# A nanobody against a RelE/StbE family toxin

Any binder at this site faced a problem of mixed chemistry. Aromatic and aliphatic side chains lay exposed on the target's strands, with glutamates among them and in an adjoining loop, and lysines on a nearby helix. Covering such a surface can bury nonpolar groups, but it also takes water away from charges, which then need new partners.

The target was a RelE/StbE family addiction module toxin from the Terrabacteria group, and the binder was a 117-residue nanobody. All structures here were computed, and every gain, loss or tie was likewise an estimate rather than a measurement.

Target sequence: MDYKIEFSKKAKKQFKSLPKLFQERLAPQINALASNPRPRGSIQLSGVEEDVYRIRVGDYRIVYEIYDKILLVWIIEMGHRREVYRKK

Starting nanobody: QVQLVESGGGLVQSGDSLRLSCTASGRDIEIYIMGWYRQAPGKRRELVADIRSFRPPNYADSVKGRFTISRDNTKDTVYLQMNSLKPEDTAVYYCNALDISTGENYWGKGTQVTVSS

Structure prediction before any mutation:
């Protein structure tokens, strides 16, 4: 286990609000980021210079940032996958 | 929509200090890249400093050692402590919040800082 996983305050709230069954489905996917923070299917988000990625698990997405220098994965937010980001 | 309100600008003498504050409207600033930008007349808006969790603050070369960005996540407020002010620091200072999940920037209306010699 190479990277430490930390949750933002927002991500902790979002995770706790999920049904238990889905918490059980998401947790292994989040934990796997510790050994492979850029798995196949991860997408680097554009529009920012930081190493920000998204993975999807069923209808949910997890947005996180990678800090390679300190071996940290920071879980920023998660939520129900929408087909389109709200952008004007 | 994130609303940002700056305060603390004013007219000061060269060598003085000033502290700017920027409060987000009830939003948790922890997950944003929070920053200060400035724009002098006839010049492009430039980054002064930004702050993000889990990495050191970033500063423009022209202010390094004189300015300090900090934040208080419990108050959703970011600060810019400006020491040893120079006439060249005269500008409108803008607070910025960047939502890294969407790429959206949110800007305050700005606060004027004027440094006389």
């Amino acid at each position: 286990m190479d990277y430490k996983i930390e949750f933002s305050k927002k991500a902790k709230k979002q995770f706790k609000s999920l049904p238990k069954l889905f918490q059980e489905r998401l947790a292994p996917q989040i934990n796997a980021l510790a050994s492979n923070p850029r798995p196949r299917g991860s997408i680097q988000l554009s529009g920012v210079e930081e190493d920000v990625y998204r993975i999807r698990v069923g209808d949910y997405r997890i947005v996180y940032e990678i800090y390679d220098k300190i071996l940290l994965v920071w879980i920023i937010e998660m939520g129900h996958r929408r087909e389109v980001y709200r952008k004007k | 929509q994130v609303q940002l309100v700056e305060s603390g600008g004013g007219l000061v003498q060269s060598g003085d200090s000033l502290r700017l504050s920027c409060t987000a409207s009830g939003r948790d600033i922890e997950i944003y890249i929070m920053g200060w930008y400035r724009q002098a007349p006839g010049k492009r808006r430039e980054l002064v400093a930004d702050i993000r969790s889990f990495r050191p603050p970033n500063y423009a070369d022209s202010v390094k050692g004189r300015f300090t960005i900090s934040r208080d996540n419990t108050k959703d407020t970011v600060y810019l402590q400006m020491n040893s002010l120079k006439p060249e620091d005269t500008a409108v200072y803008y607070c910025n919040a960047l939502d890294i999940s969407t790429g959206e920037n949110y800007w305050g209306k700005g606060t004027q800082v004027t440094v006389s010699s």

Numbering runs sequentially along each chain and follows no antibody scheme. Each step made one or two swaps in the nanobody and was compared with the parent sequence, the best design up to then. Only a variant that ranked higher replaced the parent.

## The CDR loops across the target's strands

The first step, R52→K + S53→L in CDR2, ranked higher than the starting design. Lysine kept the arginine's salt bridge to target E65 and gave up its contact with target W74, instead meeting target E49 and hydrogen bonding to target Y67. Leucine, like the serine, lay against target W74 and made a backbone hydrogen bond to target Y67. A nonpolar side chain plausibly suited that indole better, but the pose also shifted and binder R55 lost its salt bridge to target E50, so neither swap could be credited alone. Both were kept.

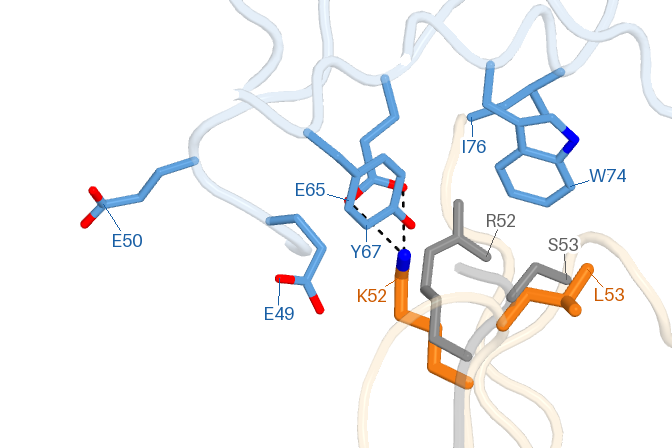
R52→K + S53→L near target E49, E65, Y67 and W74, with old side chains in gray, new ones in orange and target residues in blue. Dashes in these pictures mark polar contacts in a single prediction; a bond that most other predictions lack is treated as absent in the text.

E30→D + L98→R was superior by the score and became the parent sequence. In CDR1, the shorter aspartate did what the glutamate had done, resting against target S8 and W74 and hydrogen bonding to the backbone of target K9. In CDR3, the leucine's contact with target V48 gave way to an arginine that only grazed target G47, and binder I100 lost touch with target V48 and V52. Added positive charge near the acidic loop may have helped, but the contacts did not explain the gain.

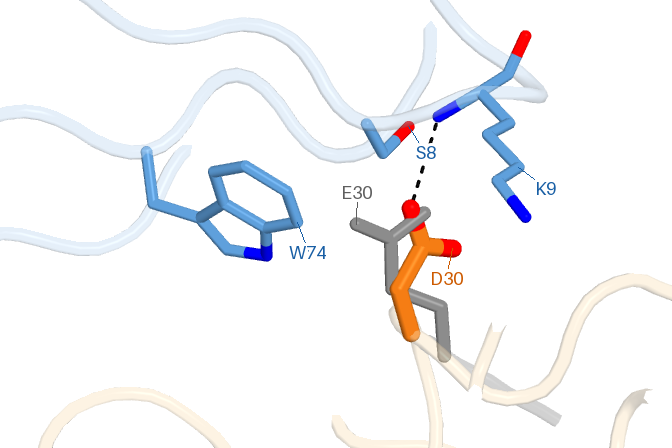
E30→D beside target S8, K9 and W74.

At the same two positions, D30→S + R98→V ranked far lower. The complex could no longer be modelled with confidence, so there were no new contacts to read. The swaps had removed both the carboxylate beside the backbone of target K9 and the positive charge near target G47, and either loss could have mattered.

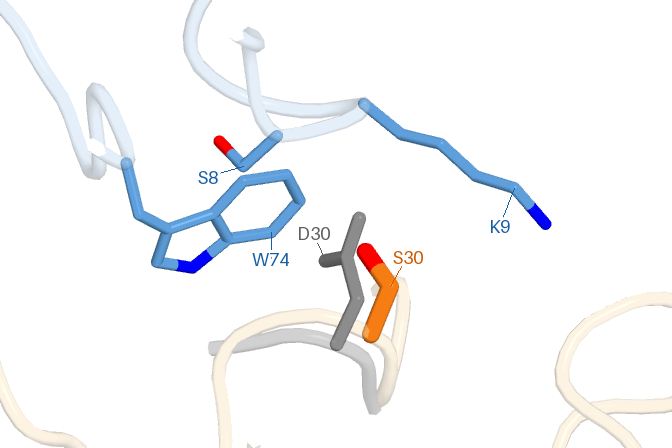
D30→S, laid onto the parent's pose, with target S8, K9 and W74.

F54→I + R55→W, in CDR2, was also far inferior by the score, and its placement on the target was uncertain. The parent's phenylalanine had lain against target Y67, L72 and W74, while its arginine had formed a salt bridge with target E49. Isoleucine offered no flat ring and tryptophan no charge, so two kinds of interaction were put at risk together.

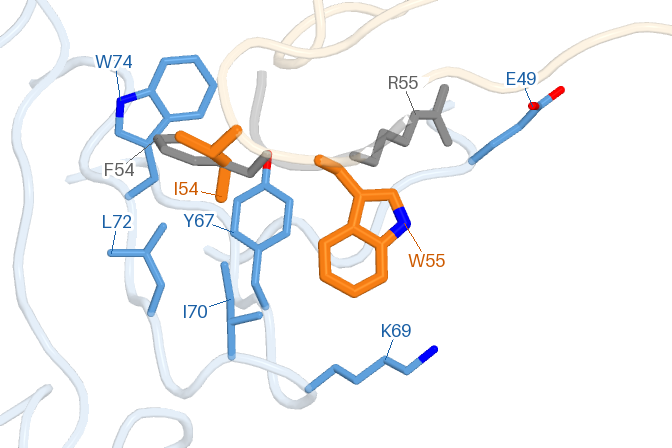
F54→I + R55→W near target E49, Y67, L72 and W74.

## The lysine-bearing helix and the CDR3 side

R27→D left the ranking about level and was not kept. This CDR1 arginine had made no steady contact, and the aspartate merely brushed target K10. Reversing a charge at the rim apparently did little without a close partner.

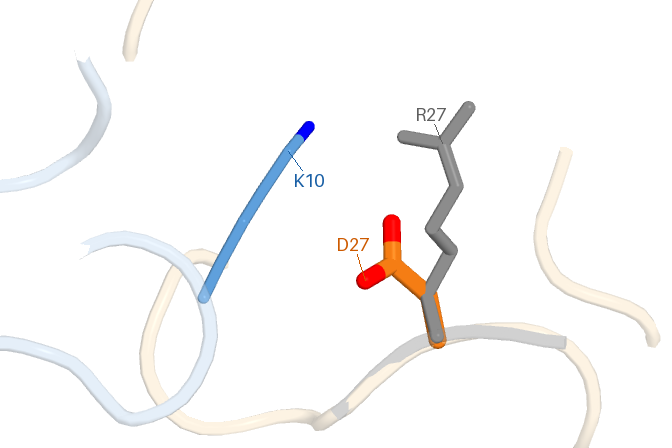
R27→D near target K10.

With R98→T + S101→F in CDR3, the design ranked far lower and yielded no reliable arrangement of the two chains. The arginine near target G47 was gone, as was the serine hydroxyl that had hydrogen bonded to target E77. A phenyl ring could not supply that bond and may have been too bulky, though its effect could not be separated from the threonine's.

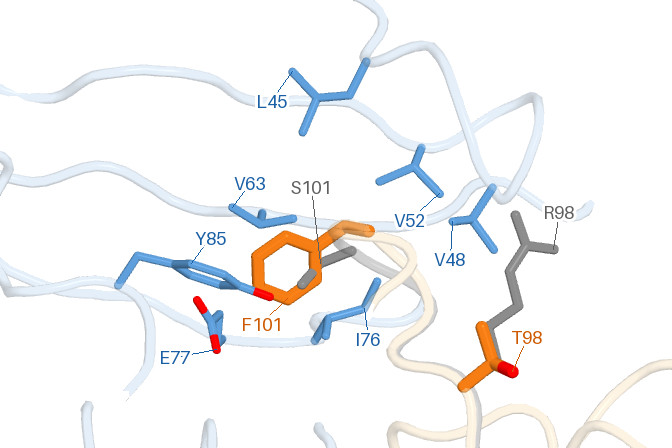
R98→T + S101→F, with target V48, V63, I76 and E77 among the residues drawn.

R27→S + D28→E was essentially tied with the parent sequence, which stayed in place. Serine at 27 was as detached as the arginine had been. Glutamate at 28 reproduced the aspartate's contact with target K9 and its salt bridge to target K13, suggesting that these flexible lysines could accommodate either length of acid.

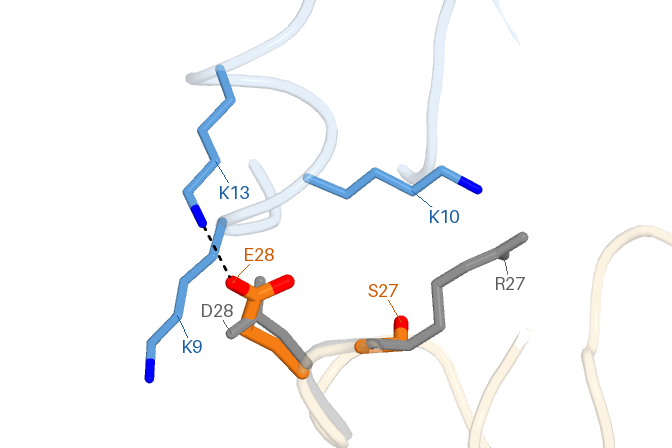
R27→S + D28→E beside target K9, K10 and K13.

## The acidic loop around target E49

I33→R, a single swap in CDR1, ranked higher and was carried forward. The isoleucine had touched target E49 but could offer nothing to its charge, whereas the arginine formed a salt bridge with it. Binder I100 also came against target E49, and binder R55 against target Y67. Giving the carboxylate a complementary neighbor was the likely source of the gain.

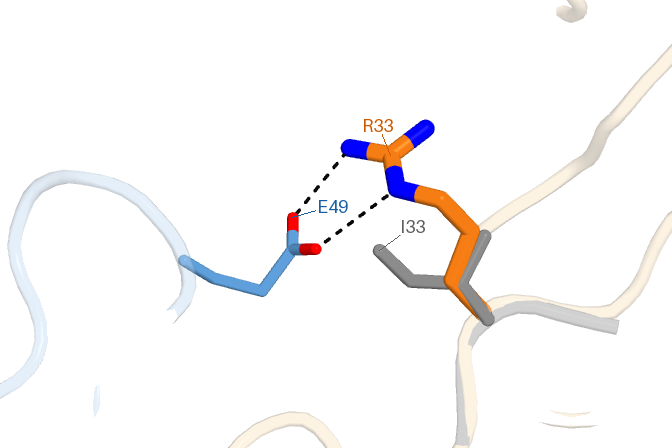
I33→R beside target E49.

R33→D + L53→G proved far inferior by the score. Position 33 lost its salt bridge and now held a negative charge close to target E50. Glycine at 53 lost the leucine's contact with target W74 and was left skimming target Y67. Binder F54 and R55 picked up hydrogen bonds to target Y67, and binder R98 paired with target E50, but binder K52 lost its bridge to target E65. Repulsion and lost packing were both plausible causes.

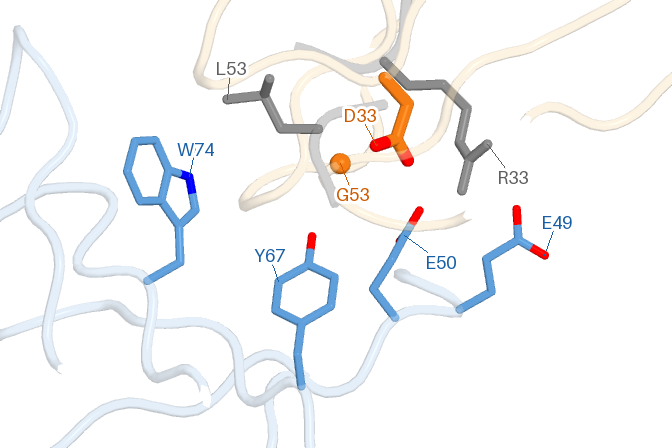
R33→D + L53→G near target E49, E50, Y67 and W74.

The step K52→R + T102→N ranked lower than the parent sequence. Arginine kept the lysine's salt bridges to target E49 and E65 and added a hydrogen bond to target Y67, while binder L53 lost its backbone bond to that tyrosine. In CDR3, asparagine stayed as marginal to target V48 as the threonine had been. These small rearrangements gave no clear reason for the decline.

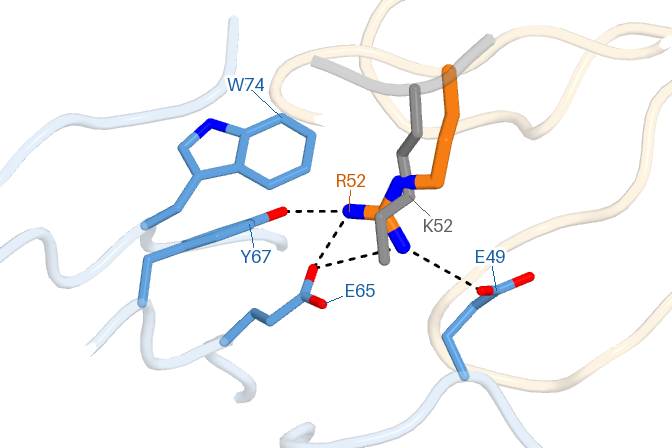
K52→R among target E49, E65, Y67 and W74.

## The aromatic patch and the surface around target E77

F54→H + S101→R ranked far lower. Histidine still met target Y67, L72 and W74, but not target I70, which the phenylalanine also reached in this parent. Arginine at 101 lay against target I76 and replaced the serine's hydrogen bond to target E77 with a salt bridge, while coming close to the like charge of target K10. Binder K52 and I100 moved from target E49 to E50. A more polar ring, a crowded position 101 or both may have outweighed the new ion pair.

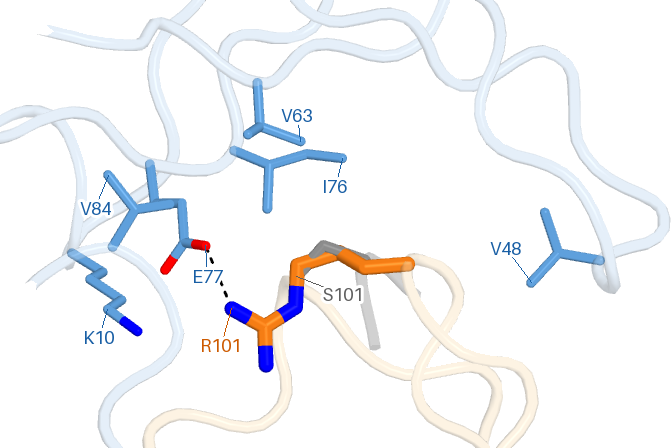
S101→R near target K10, V63, I76 and E77.

F54→L by itself was far inferior by the score. Where the phenylalanine had spanned target Y67, I70, L72 and W74, leucine retained only the tyrosine. This isolated position 54 and showed that hydrophobic character alone was not enough in the model. The patch seemed to need a broad, flat, nonpolar ring, which also fitted the isoleucine and histidine results.

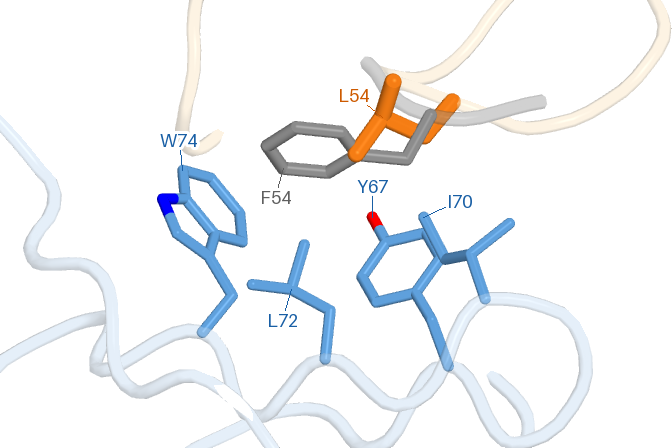
F54→L against target Y67, I70, L72 and W74.

T102→R ranked higher and gave a new parent sequence. The threonine had scarcely reached target V48, but the arginine formed a salt bridge with target E77, despite the nearby positive charges of target K10 and R61. Binder S101 kept its hydrogen bond to target E77 and settled against target I76. Binder I100 gained a backbone-to-backbone hydrogen bond with target E49, and binder D30 a backbone hydrogen bond to target W74, although binder L53 lost its bond to target Y67. Unlike the arginine at 101, this one reached the glutamate without replacing the serine, which may explain its benefit.

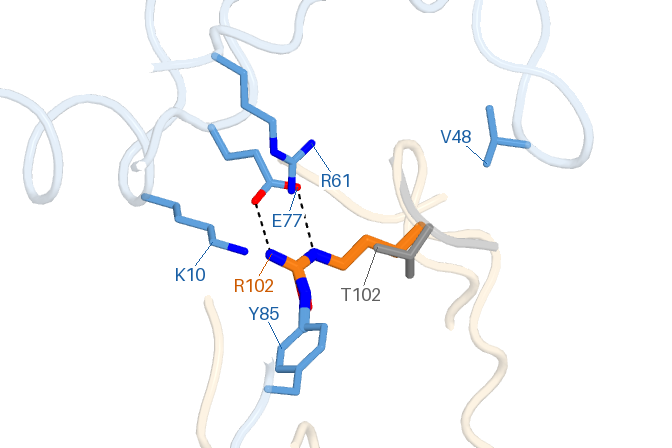
T102→R near target K10, R61 and E77.

I31→D + S101→V fell far lower in the ranking. The CDR1 aspartate still touched target I76, as the isoleucine had, and hydrogen bonded to target W74, but neighboring binder D30 lost its hydrogen bonds and its contact with target S8. Valine fitted against target V63 and I76 but could not hydrogen bond to target E77. Placing a charge on a nonpolar surface and removing a hydroxyl from beside a carboxylate could each have been costly.

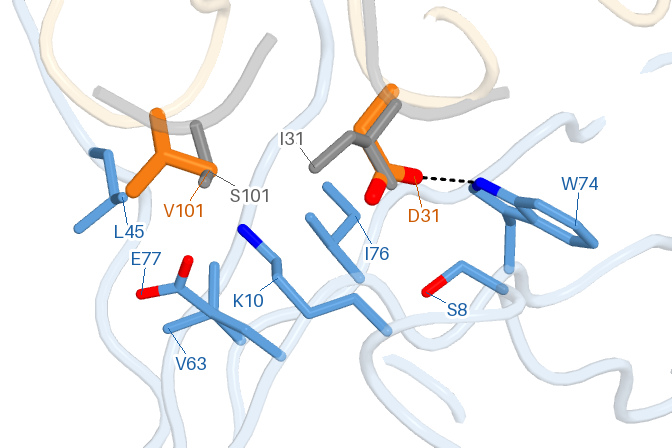
I31→D + S101→V near target S8, V63, W74, I76 and E77.

I31→Y was inferior by the score. The tyrosine extended beyond target I76 to reach target S8, K10 and W74, and binder L53 regained its bond to target Y67. However, binder D30 lost its backbone bond to target W74, while binder R98 lost a salt bridge and binder I100 its backbone bond to target E49. The larger ring appeared to win contact at the expense of its neighbors' polar interactions.

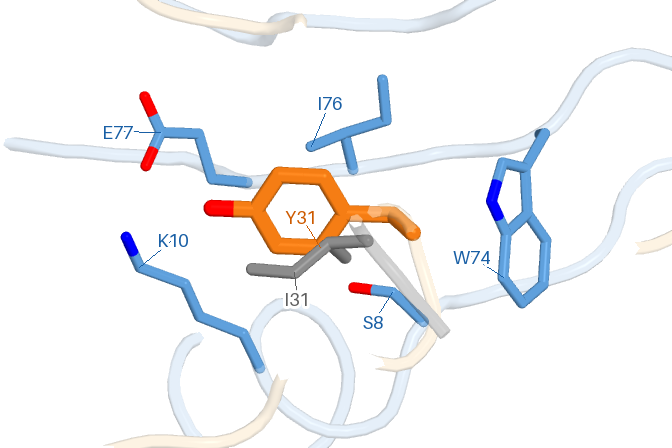
I31→Y among target S8, K10, W74 and I76.

S101→N ranked far lower, and no dependable complex emerged. The serine had sat against target I76 while hydrogen bonding to target E77. Asparagine can also donate hydrogen bonds, so polarity alone was apparently insufficient. Together with the phenylalanine, arginine and valine variants, this suggested a site suited to the small size and particular reach of serine.

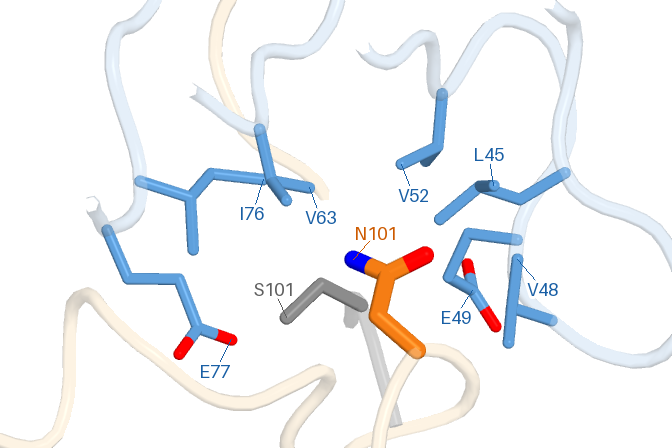
S101→N, laid onto the parent's pose, near target V63, I76 and E77.

F54→A + G103→L was far inferior by the score, again without a trustworthy pose. Alanine removed the ring that had covered target Y67, I70, L72 and W74, and leucine added bulk where a CDR3 glycine had lightly touched target G47 and V48. The earlier F54→L result made the missing ring a likely cause, leaving the effect at 103 unknown.

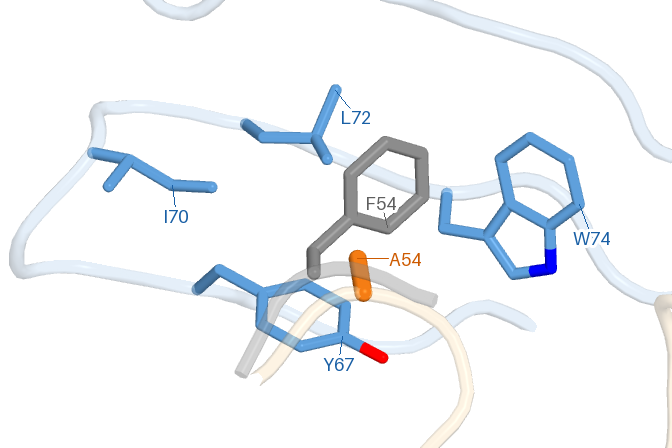
F54→A beside target Y67, I70, L72 and W74.

## The whole interface

The best design was the one produced by T102→R, carrying E30→D + I33→R + R52→K + S53→L + L98→R + T102→R. It ranked far higher than the starting nanobody, and its interface was predicted with confidence.

Final nanobody: QVQLVESGGGLVQSGDSLRLSCTASGRDIDIYRMGWYRQAPGKRRELVADIKLFRPPNYADSVKGRFTISRDNTKDTVYLQMNSLKPEDTAVYYCNARDISRGENYWGKGTQVTVSS

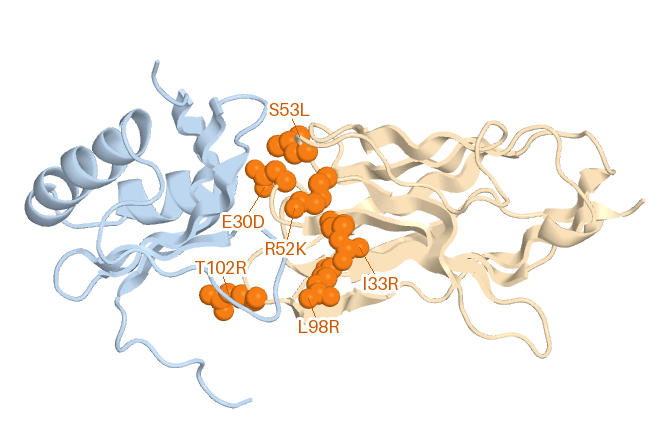
The final complex, with the target in pale blue, the binder in pale orange and side chains that differ from the start as orange spheres.

The predictions favored a nonpolar center surrounded by matched charges. In the center, binder F54 covered target Y67, I70, L72 and W74, binder L53 lay against target W74, and binder I31 and I100 met target I76. Around it, binder R33, K52 and R98 paired with target E49, and the lysine also reached target E65. Target E77 took a hydrogen bond from binder S101 and a salt bridge from binder R102. On the helix side, binder D30 held the backbone of target K9, either acid served at binder position 28, and position 27 was indifferent to the swaps tried.

On the evidence of single swaps, the predictions favored arginine at binder positions 33 and 102, phenylalanine over leucine at 54, serine over asparagine at 101, and isoleucine over tyrosine at 31. Paired swaps argued more tentatively against acids at 31 or 33, glycine at 53, serine at 30 and short β-branched residues at 98. Above all, the models favored leaving the ring at 54 and the small hydroxyl at 101 intact, and bringing positive side chains to the target's glutamates from the positions around them.